# Side-chain chemistry at a minibinder's interface with emfourin

The target is emfourin, a protealysin inhibitor from Arthrobacter.

Target sequence: MKLTVRIGGGFAGVVSVIAVDSTILPVAQAQALAAEVDRAQLRSIEPPAAAQRRPDAQLYEVLLQDGEKRFKLHFTDESIPADVEKLVHWMRQCPDRQESLEA

Starting minibinder: NNMEPKHQRILQDGWRFFRKALRGNPKARAAVRQFFAEITEEAMASPDTSDEYFMKVIRKLAEQKRKKHPEFKDLFSIIEDDLLKQVKAAQ

Backbone model:
């Protein structure tokens, strides 16, 4: 499985991209990713109702690729669930994460 | 050159925090938003991606904001100290 988070907006046009791909991880870390995805309930989160976009809000796009299934969720810094925020924090601590910027 | 990913992450985490902390003060939020935007612009414009240069940009722009917004001088000092602490913690 591959989890990709894109974080942008707020104050600049630069997008941070963080990805963790279990197909290139050691087994223990691949199992940890699966456990963190389950803890965040990412497959079962109801997409939030369309909210008024604030021009200064930080934006999150969460993409889970699990075999042929894709789960894509969008949040703002005001709507992101606490458990999804913890998932992003875990990704930032993962040594095998891929990080990049998109301008 | 692109900015170091960890430097943009530090700015994004800071903006998330201060945007929320300042929700009752739209003038302060606008000034702080511009501060974060200016740090990003200056860091993106330079080939120097070192922590030392990034901290120099933060210090320089914080001083300019204290002069431009004397009513928010203590706020910009707090933000400067937090950002510098986060850069040092990420070394």
């Amino acid at each position: 499985m591959k989890l990709t988070v894109r974080i942008g907006g707020g104050f600049a046009g630069v997008v941070s991209v963080i990805a963790v791909d279990s197909t290139i991880l050691p087994v223990a870390q691949a199992q940890a990713l699966a456990a963190e995805v389950d803890r965040a309930q990412l497959r079962s989160i109801e997409p939030p109702a369309a909210a008024q976009r604030r021009p200064d809000a930080q934006l999150y796009e969460v993409l889970l690729q699990d075999g042929e299934k894709r789960f894509k969720l969008h949040f703002t810094d005001e709507s992101i669930p606490a458990d999804v925020e913890k998932l992003v924090h875990w990704m930032r601590q993962c040594p095998d994460r891929q990080e990049s910027l998109e301008a | 050159n692109n900015m170091e990913p960890k430097h943009q992450r530090i700015l994004q985490d800071g903006w998330r925090f201060f945007r929320k902390a300042l929700r009752g003060n739209p003038k302060a939020r606008a000034a702080v938003r511009q501060f974060f935007a200016e740090i990003t612009e200056e860091a993106m414009a330079s080939p120097d991606t070192s922590d030392e240069y990034f901290m120099k940009v933060i210090r320089k722009l914080a001083e300019q904001k204290r002069k431009k917004h004397p009513e928010f001088k203590d706020l910009f000092s707090i933000i400067e100290d937090d950002l510098l602490k986060q850069v040092k913690a990420a070394q």

Every structure and binding outcome here is a prediction from a computed model of the interface, and none is measured.

## The N-terminal loop and the contacts around target Asp56

The first step applies M3I/R33Y to the starting design. Binder Met3, in the N-terminal loop, rests against target Leu101. Binder Arg33, in helix 2, hydrogen-bonds to the backbone of target Gly10 and Pro55 and lies against Phe11 and Asp56. The predicted effect on binding is strongly detrimental. The variant cannot be placed reliably on the target, so its contacts offer no explanation, and the starting design remains the current lead.

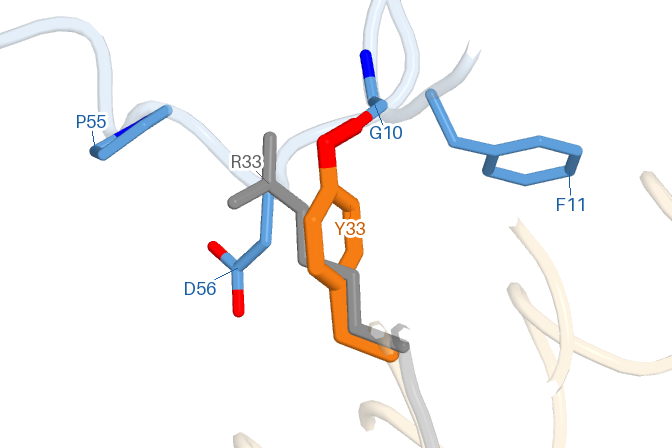
R33Y beside target Gly10, Phe11, Pro55 and Asp56, with the old side chain in gray, the new one in orange and target residues in blue. These views use one predicted model apiece and draw its polar contacts as dashes; the text follows the consensus of the predictions, so the two can differ.

Step 2 takes M3I alone, replacing the methionine beside target Leu101. This variant is predicted to bind worse than the current lead and is set aside. Ile3 only grazes Leu101, perhaps because a side chain branched at its beta carbon lacks methionine's reach and flexibility. The loss is smaller than in step 1, which suggests that R33Y adds harm of its own there.

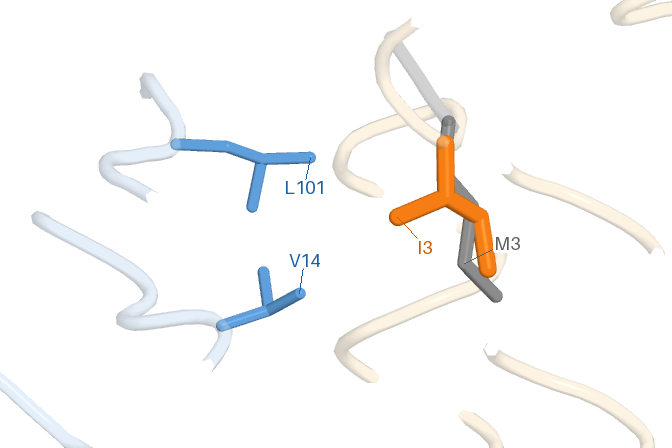
M3I with target Val14 and Leu101.

Step 3 is R19F, in helix 1. Binder Arg19 forms salt bridges with target Asp56, Asp77 and Glu78, hydrogen-bonds to the Asp56 backbone and touches Ala57, while sitting near the like charge of target Arg54. The prediction flags R19F as probably much looser than the current lead. Phe19 leans against Arg54 and Asp56 but cannot form salt bridges. Elsewhere, binder Arg9 and Arg29 lose their bridges to target Glu99 and Asp56, respectively. Taking a positive charge from this acidic patch is the likely cause, and the substitution is dropped.

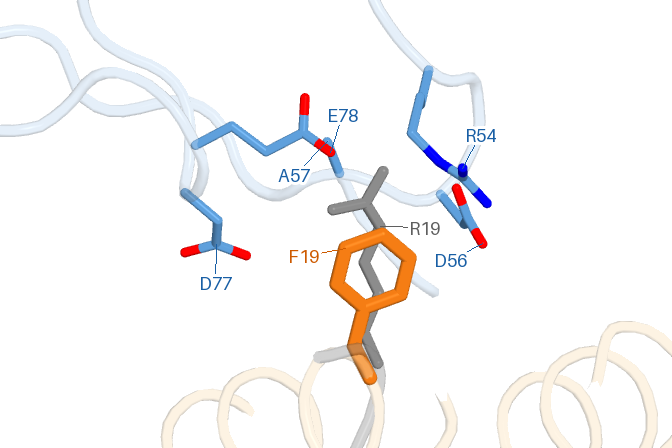
R19F among target Arg54, Asp56, Ala57, Asp77 and Glu78.

Step 4 examines M3V, again at the binder methionine that meets target Leu101. Predicted binding is diminished, so Met3 stays. Val3 still touches Leu101, so a missing contact does not explain the result. Valine and isoleucine are both beta-branched, and this loop position may prefer a longer, unbranched chain.

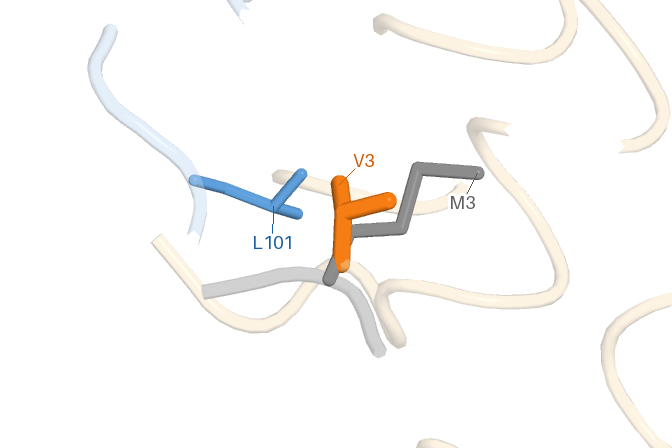
M3V next to target Leu101.

Step 5 combines P5E/L11D in helix 1. Binder Pro5 sits against target Glu99 and Leu101, and binder Leu11 against target Phe11. The computed effect on binding is strongly negative, and neither substitution is kept. No trustworthy bound arrangement emerges. Glu5 might repel Glu99, and Asp11 would put a charge against a nonpolar ring, but their contributions cannot be separated.

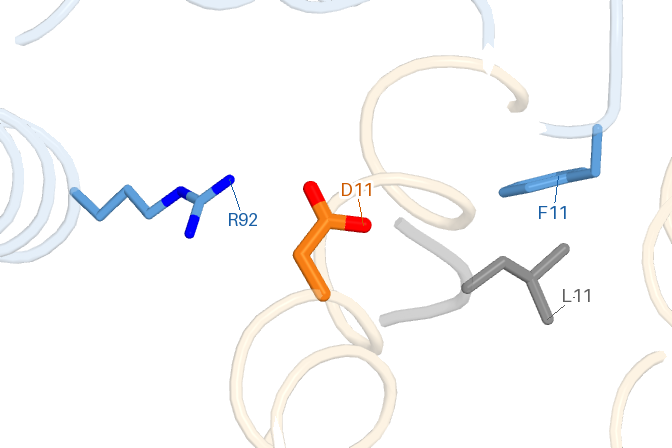
L11D, with the variant overlaid on the earlier design's pose and target Phe11 and Arg92 shown.

Step 6, R19Y, replaces the binder arginine that bridges target Asp56, Asp77 and Glu78. Its modeled effect on binding is detrimental, leaving the current lead unchanged. Tyr19 rests only against Asp56, and binder Arg29 again loses its salt bridge to that residue. A polar hydroxyl is apparently no replacement for a positive charge here.

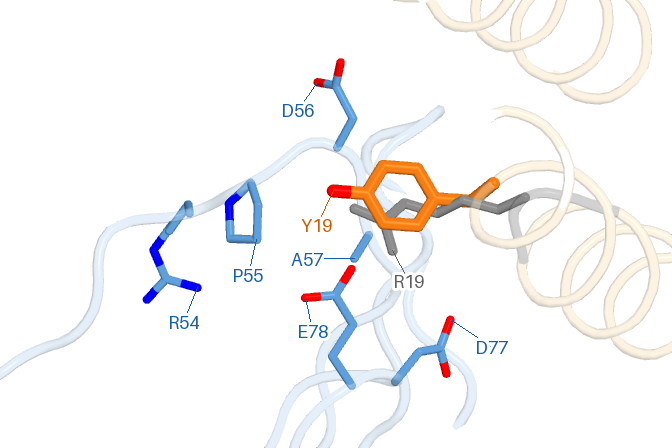
R19Y with target Arg54, Asp56, Asp77 and Glu78.

Step 7 is R33H, at the binder arginine that spans the backbone of target Gly10 and Pro55. The variant is expected to bind worse and is not retained. His33 keeps the hydrogen bond to Gly10 and the contact with target Phe11, but no longer reaches Pro55 or Asp56. Histidine, shorter and mostly uncharged, seems able to engage just one of the target loops that arginine links.

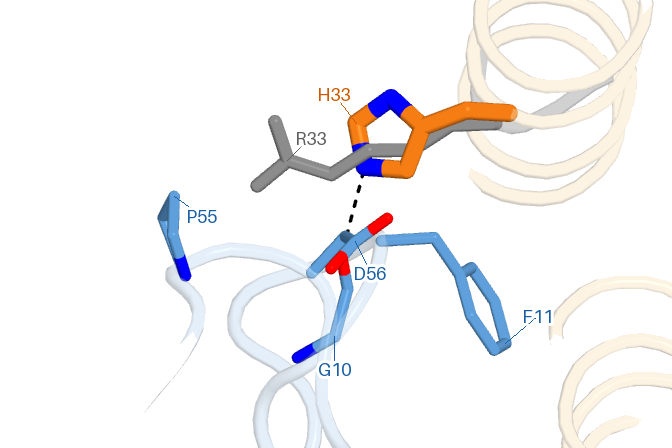
R33H near target Gly10, Phe11, Pro55 and Asp56.

Step 8, R19Q, puts an amide in place of the binder arginine facing the target's acidic patch. It is flagged in the model as probably looser than the current lead, so Arg19 stays. Gln19 hydrogen-bonds to target Arg54 and Asp77, while binder Arg33 loses its bond to target Pro55. Neutral hydrogen bonds appear not to repay the lost salt bridges.

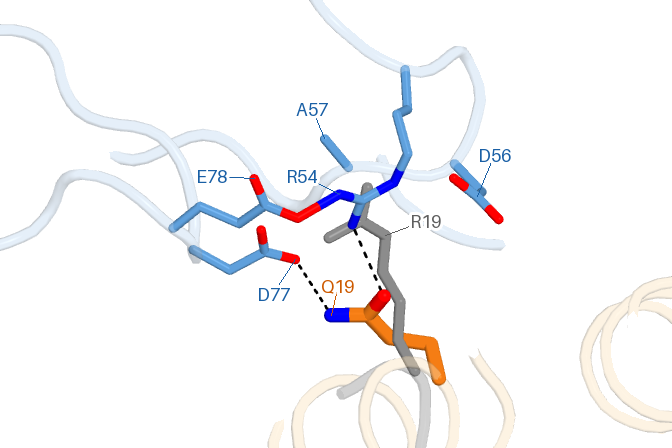
R19Q among target Arg54, Asp56, Ala57, Asp77 and Glu78.

## Along helix 1 and across to helix 2

Step 9 pairs Q8G/F36I. Binder Gln8, in helix 1, touches target Val14 and Leu101, and binder Phe36, in helix 2, meets target Phe11. Predicted binding is greatly diminished, and the pair is discarded. Ile36 still contacts Phe11, but Gly8 hardly reaches Leu101, and binder Gln12 loses its hydrogen bond to target Ser16 and its packing against Gln58. Glycine removes surface and tends to destabilize helices, which may explain the loss, although F36I could share the blame.

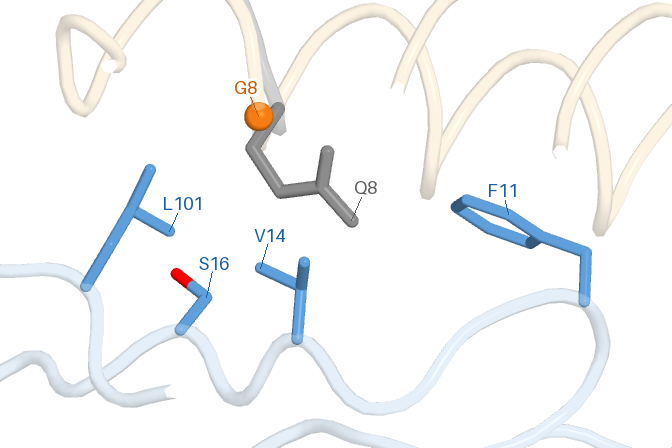
Q8G with target Phe11, Val14, Ser16 and Leu101.

Step 10 is L11I/R16N. Binder Leu11 adjoins target Phe11, while binder Arg16, further along helix 1, forms a salt bridge with target Glu85, hydrogen-bonds to Tyr60 and touches Asp77. The predicted effect on binding is strongly negative, and the current lead stands. The modeled complex is too uncertain to read contacts from. Short, neutral asparagine is unlikely to do arginine's work, but this step isolates neither substitution.

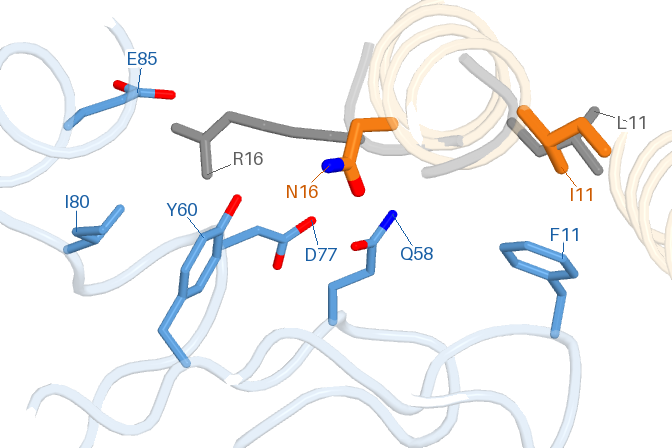
L11I/R16N with target Phe11, Tyr60, Asp77 and Glu85.

Step 11 introduces N2G/F18W. Neither binder Asn2, in the N-terminal loop, nor binder Phe18, in helix 1, has a consistent contact with the target. The predicted effect on binding is favorable, and this variant becomes the current lead. Gly2 and Trp18 make no lasting contact either, so the contacts do not explain the gain. Either substitution might act indirectly through the binder's own conformation.

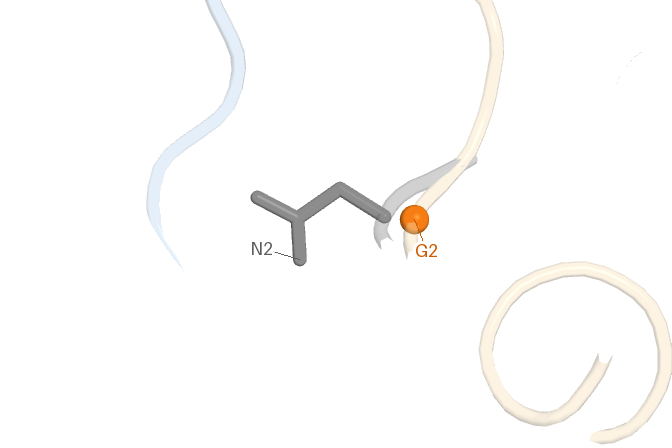
N2G on the binder, with no target residue near enough to be drawn.

Step 12 makes R19N in the new lead, where binder Arg19 still bridges target Asp56, Asp77 and Glu78. The variant is computed to bind worse and is dropped. Asn19 only brushes Asp56 and Asp77, and binder Arg33 loses its bond to target Pro55. As with the other replacements here, the missing charge is the likely reason, now compounded by short reach.

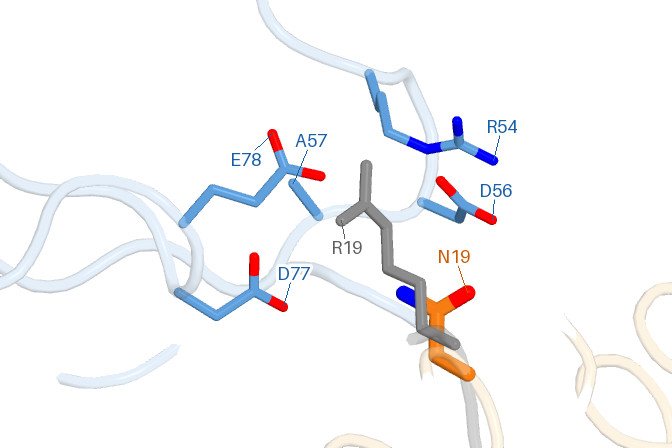
R19N among target Arg54, Asp56, Ala57, Asp77 and Glu78.

Step 13 combines D13N/R33Y. Binder Asp13, in helix 1, forms a salt bridge with target Arg92, and binder Arg33 bonds to the backbone of target Gly10 and Pro55. The prediction marks the pair as probably far looser than the current lead, which is retained. Asn13 holds Arg92 by a hydrogen bond instead. Tyr33 keeps the Gly10 bond and touches target Phe11 and Asp56, but loses Pro55. Both substitutions remove a charge near an opposite charge on the target, so both may contribute.

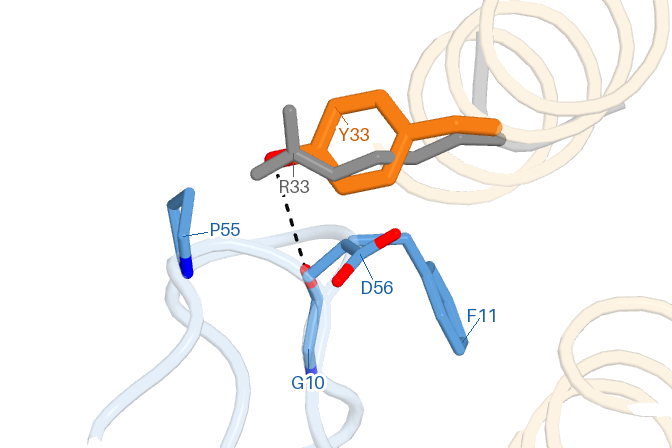
R33Y beside target Gly10, Phe11, Pro55 and Asp56.

Step 14 examines R19Y/R29N. Binder Arg29, in helix 2, forms a salt bridge with target Asp56, as does binder Arg19, which also pairs with Asp77 and Glu78. Modeled binding is diminished, and both arginines stay. Tyr19 now lies against target Arg54, Asp56 and Ala57 and hydrogen-bonds to Glu78, while Asn29 scarcely meets Asp56. Even with these contacts, neutral side chains seem a poorer match for the acidic patch.

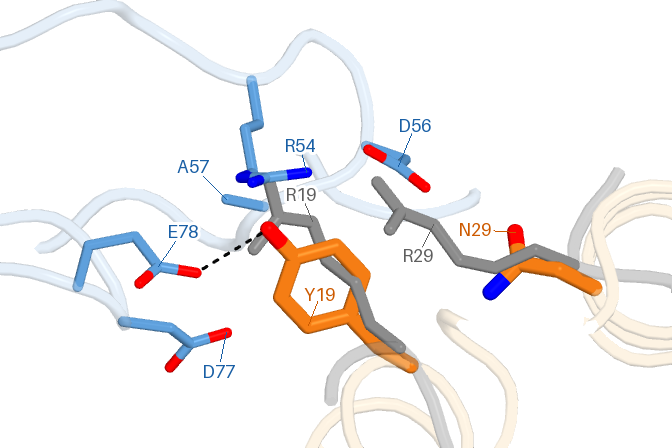
R19Y/R29N with target Arg54, Asp56, Ala57, Asp77 and Glu78.

## Around target Phe11

Step 15 takes L11I alone, at the binder leucine that rests on target Phe11. The predicted effect on binding is strongly negative, so Leu11 is kept. Ile11 still touches the ring, but binder Pro5 loses contact with target Leu101, and binder Arg16 loses its hydrogen bond to target Tyr60. Beta branching may shift how helix 1 sits. Since L11I is so costly by itself, step 10 says little about R16N.

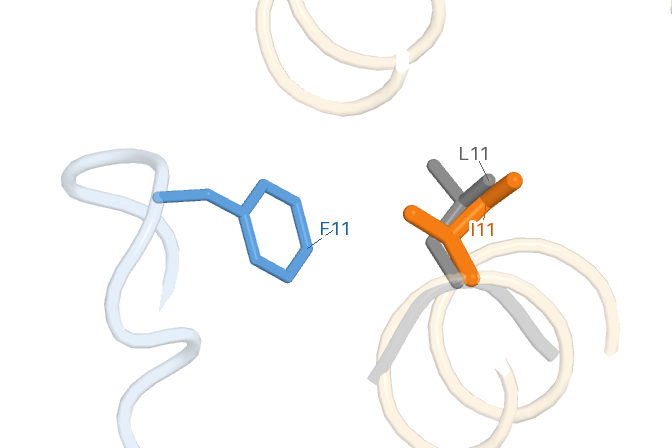
L11I next to target Phe11.

Step 16 is A37Y, in helix 2, where binder Ala37 just skims target Phe11. The computed effect on binding is about neutral, and the current lead keeps its alanine. Tyr37 makes fuller contact with target Phe11 and reaches Ala12. Why the added packing brings no clear gain is not evident from the contacts.

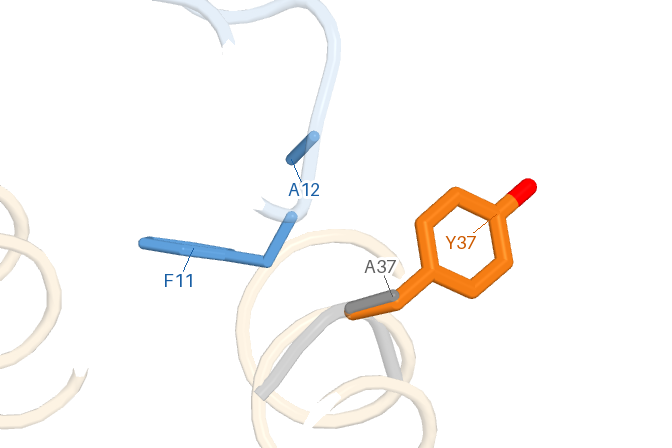
A37Y with target Phe11 and Ala12.

Step 17 is Q8F, at the binder glutamine lying against target Val14 and Leu101. This variant is predicted to bind better and becomes the current lead. Phe8 keeps those contacts and adds target Phe11 and Ser16. Elsewhere, binder Lys20 gains a hydrogen bond to the backbone of target Asp77, while binder Gln12 loses its bond to Ser16 and binder Thr40 leaves Val14. The ring probably covers this largely nonpolar surface better than glutamine does, a reading consistent with the poor showing of the Gly8 variant in step 9.

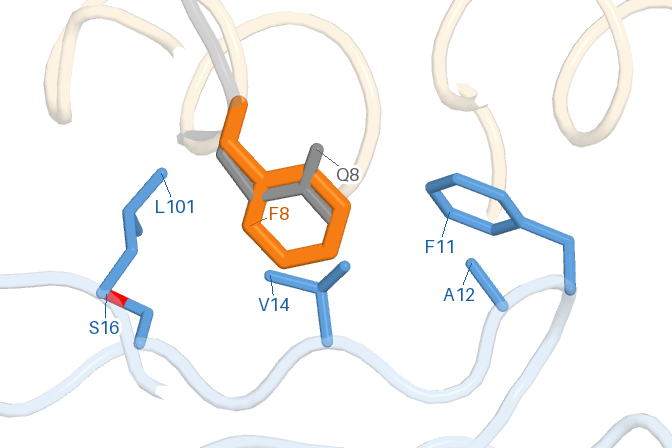
Q8F among target Phe11, Ala12, Val14, Ser16 and Leu101.

Step 18 pairs D13W/W15N in helix 1. Binder Asp13 bridges to target Arg92, and binder Trp15 lies across target Gly10, Phe11 and Asp56, hydrogen-bonding to the Asp56 backbone. The model flags the pair as probably looser than the current lead, and it is not adopted. Trp13 leans on Arg92 without a salt bridge, and Asn15 touches only Phe11. The lost charge pair, the lost indole contacts at position 15, or both may be responsible.

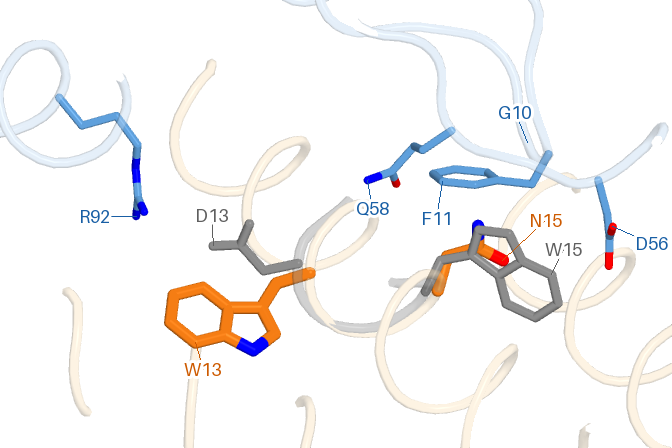
D13W/W15N with target Gly10, Phe11, Asp56, Gln58 and Arg92.

## The interface as a whole

The best design overall carries N2G/Q8F/F18W. It is predicted to bind better than the starting design, and its interface is modeled with confidence.

Final sequence: NGMEPKHFRILQDGWRFWRKALRGNPKARAAVRQFFAEITEEAMASPDTSDEYFMKVIRKLAEQKRKKHPEFKDLFSIIEDDLLKQVKAAQ

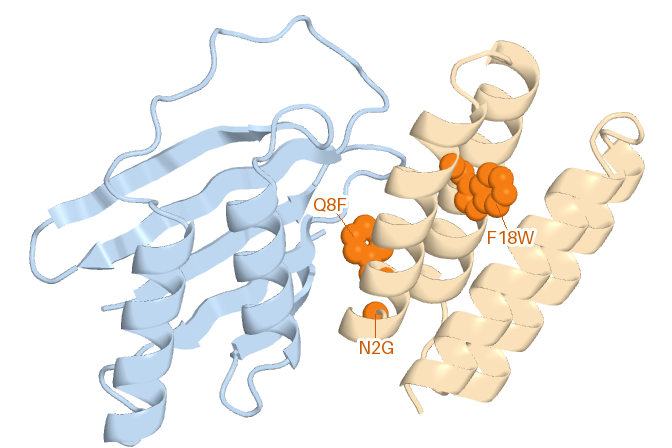
The final complex, with the target in pale blue, the binder in pale orange and the side chains that differ from the start as orange spheres.

The predictions favor a binder that meets the target's acidic patch of Asp56, Asp77 and Glu78 with long, positively charged side chains. Binder Arg19 is the clearest case, since phenylalanine, tyrosine, glutamine and asparagine all do worse. Binder Arg33, which links the target's Gly10 loop to Asp56, is preferred over histidine, and both variants containing Tyr33 fare badly.

On the nonpolar surface of target Phe11, Val14 and Leu101, the predictions favor hydrophobic side chains of particular shapes: phenylalanine at binder position 8, leucine at 11 and methionine at 3. Extra bulk is not enough, as tyrosine at 37 shows. Binder Gly2 and Trp18 are favored as a pair, without a direct contact to explain why.

Binder Asp13, Arg16 and Arg29 supply complementary charges, and Trp15 and Phe36 add aromatic packing around target Phe11. Keeping them is prudent, although each is changed only alongside another substitution. The changes to avoid most clearly, on these predictions, are neutralizing Arg19, replacing Arg33 with a shorter, uncharged side chain, and placing beta-branched residues at binder positions 3 or 11.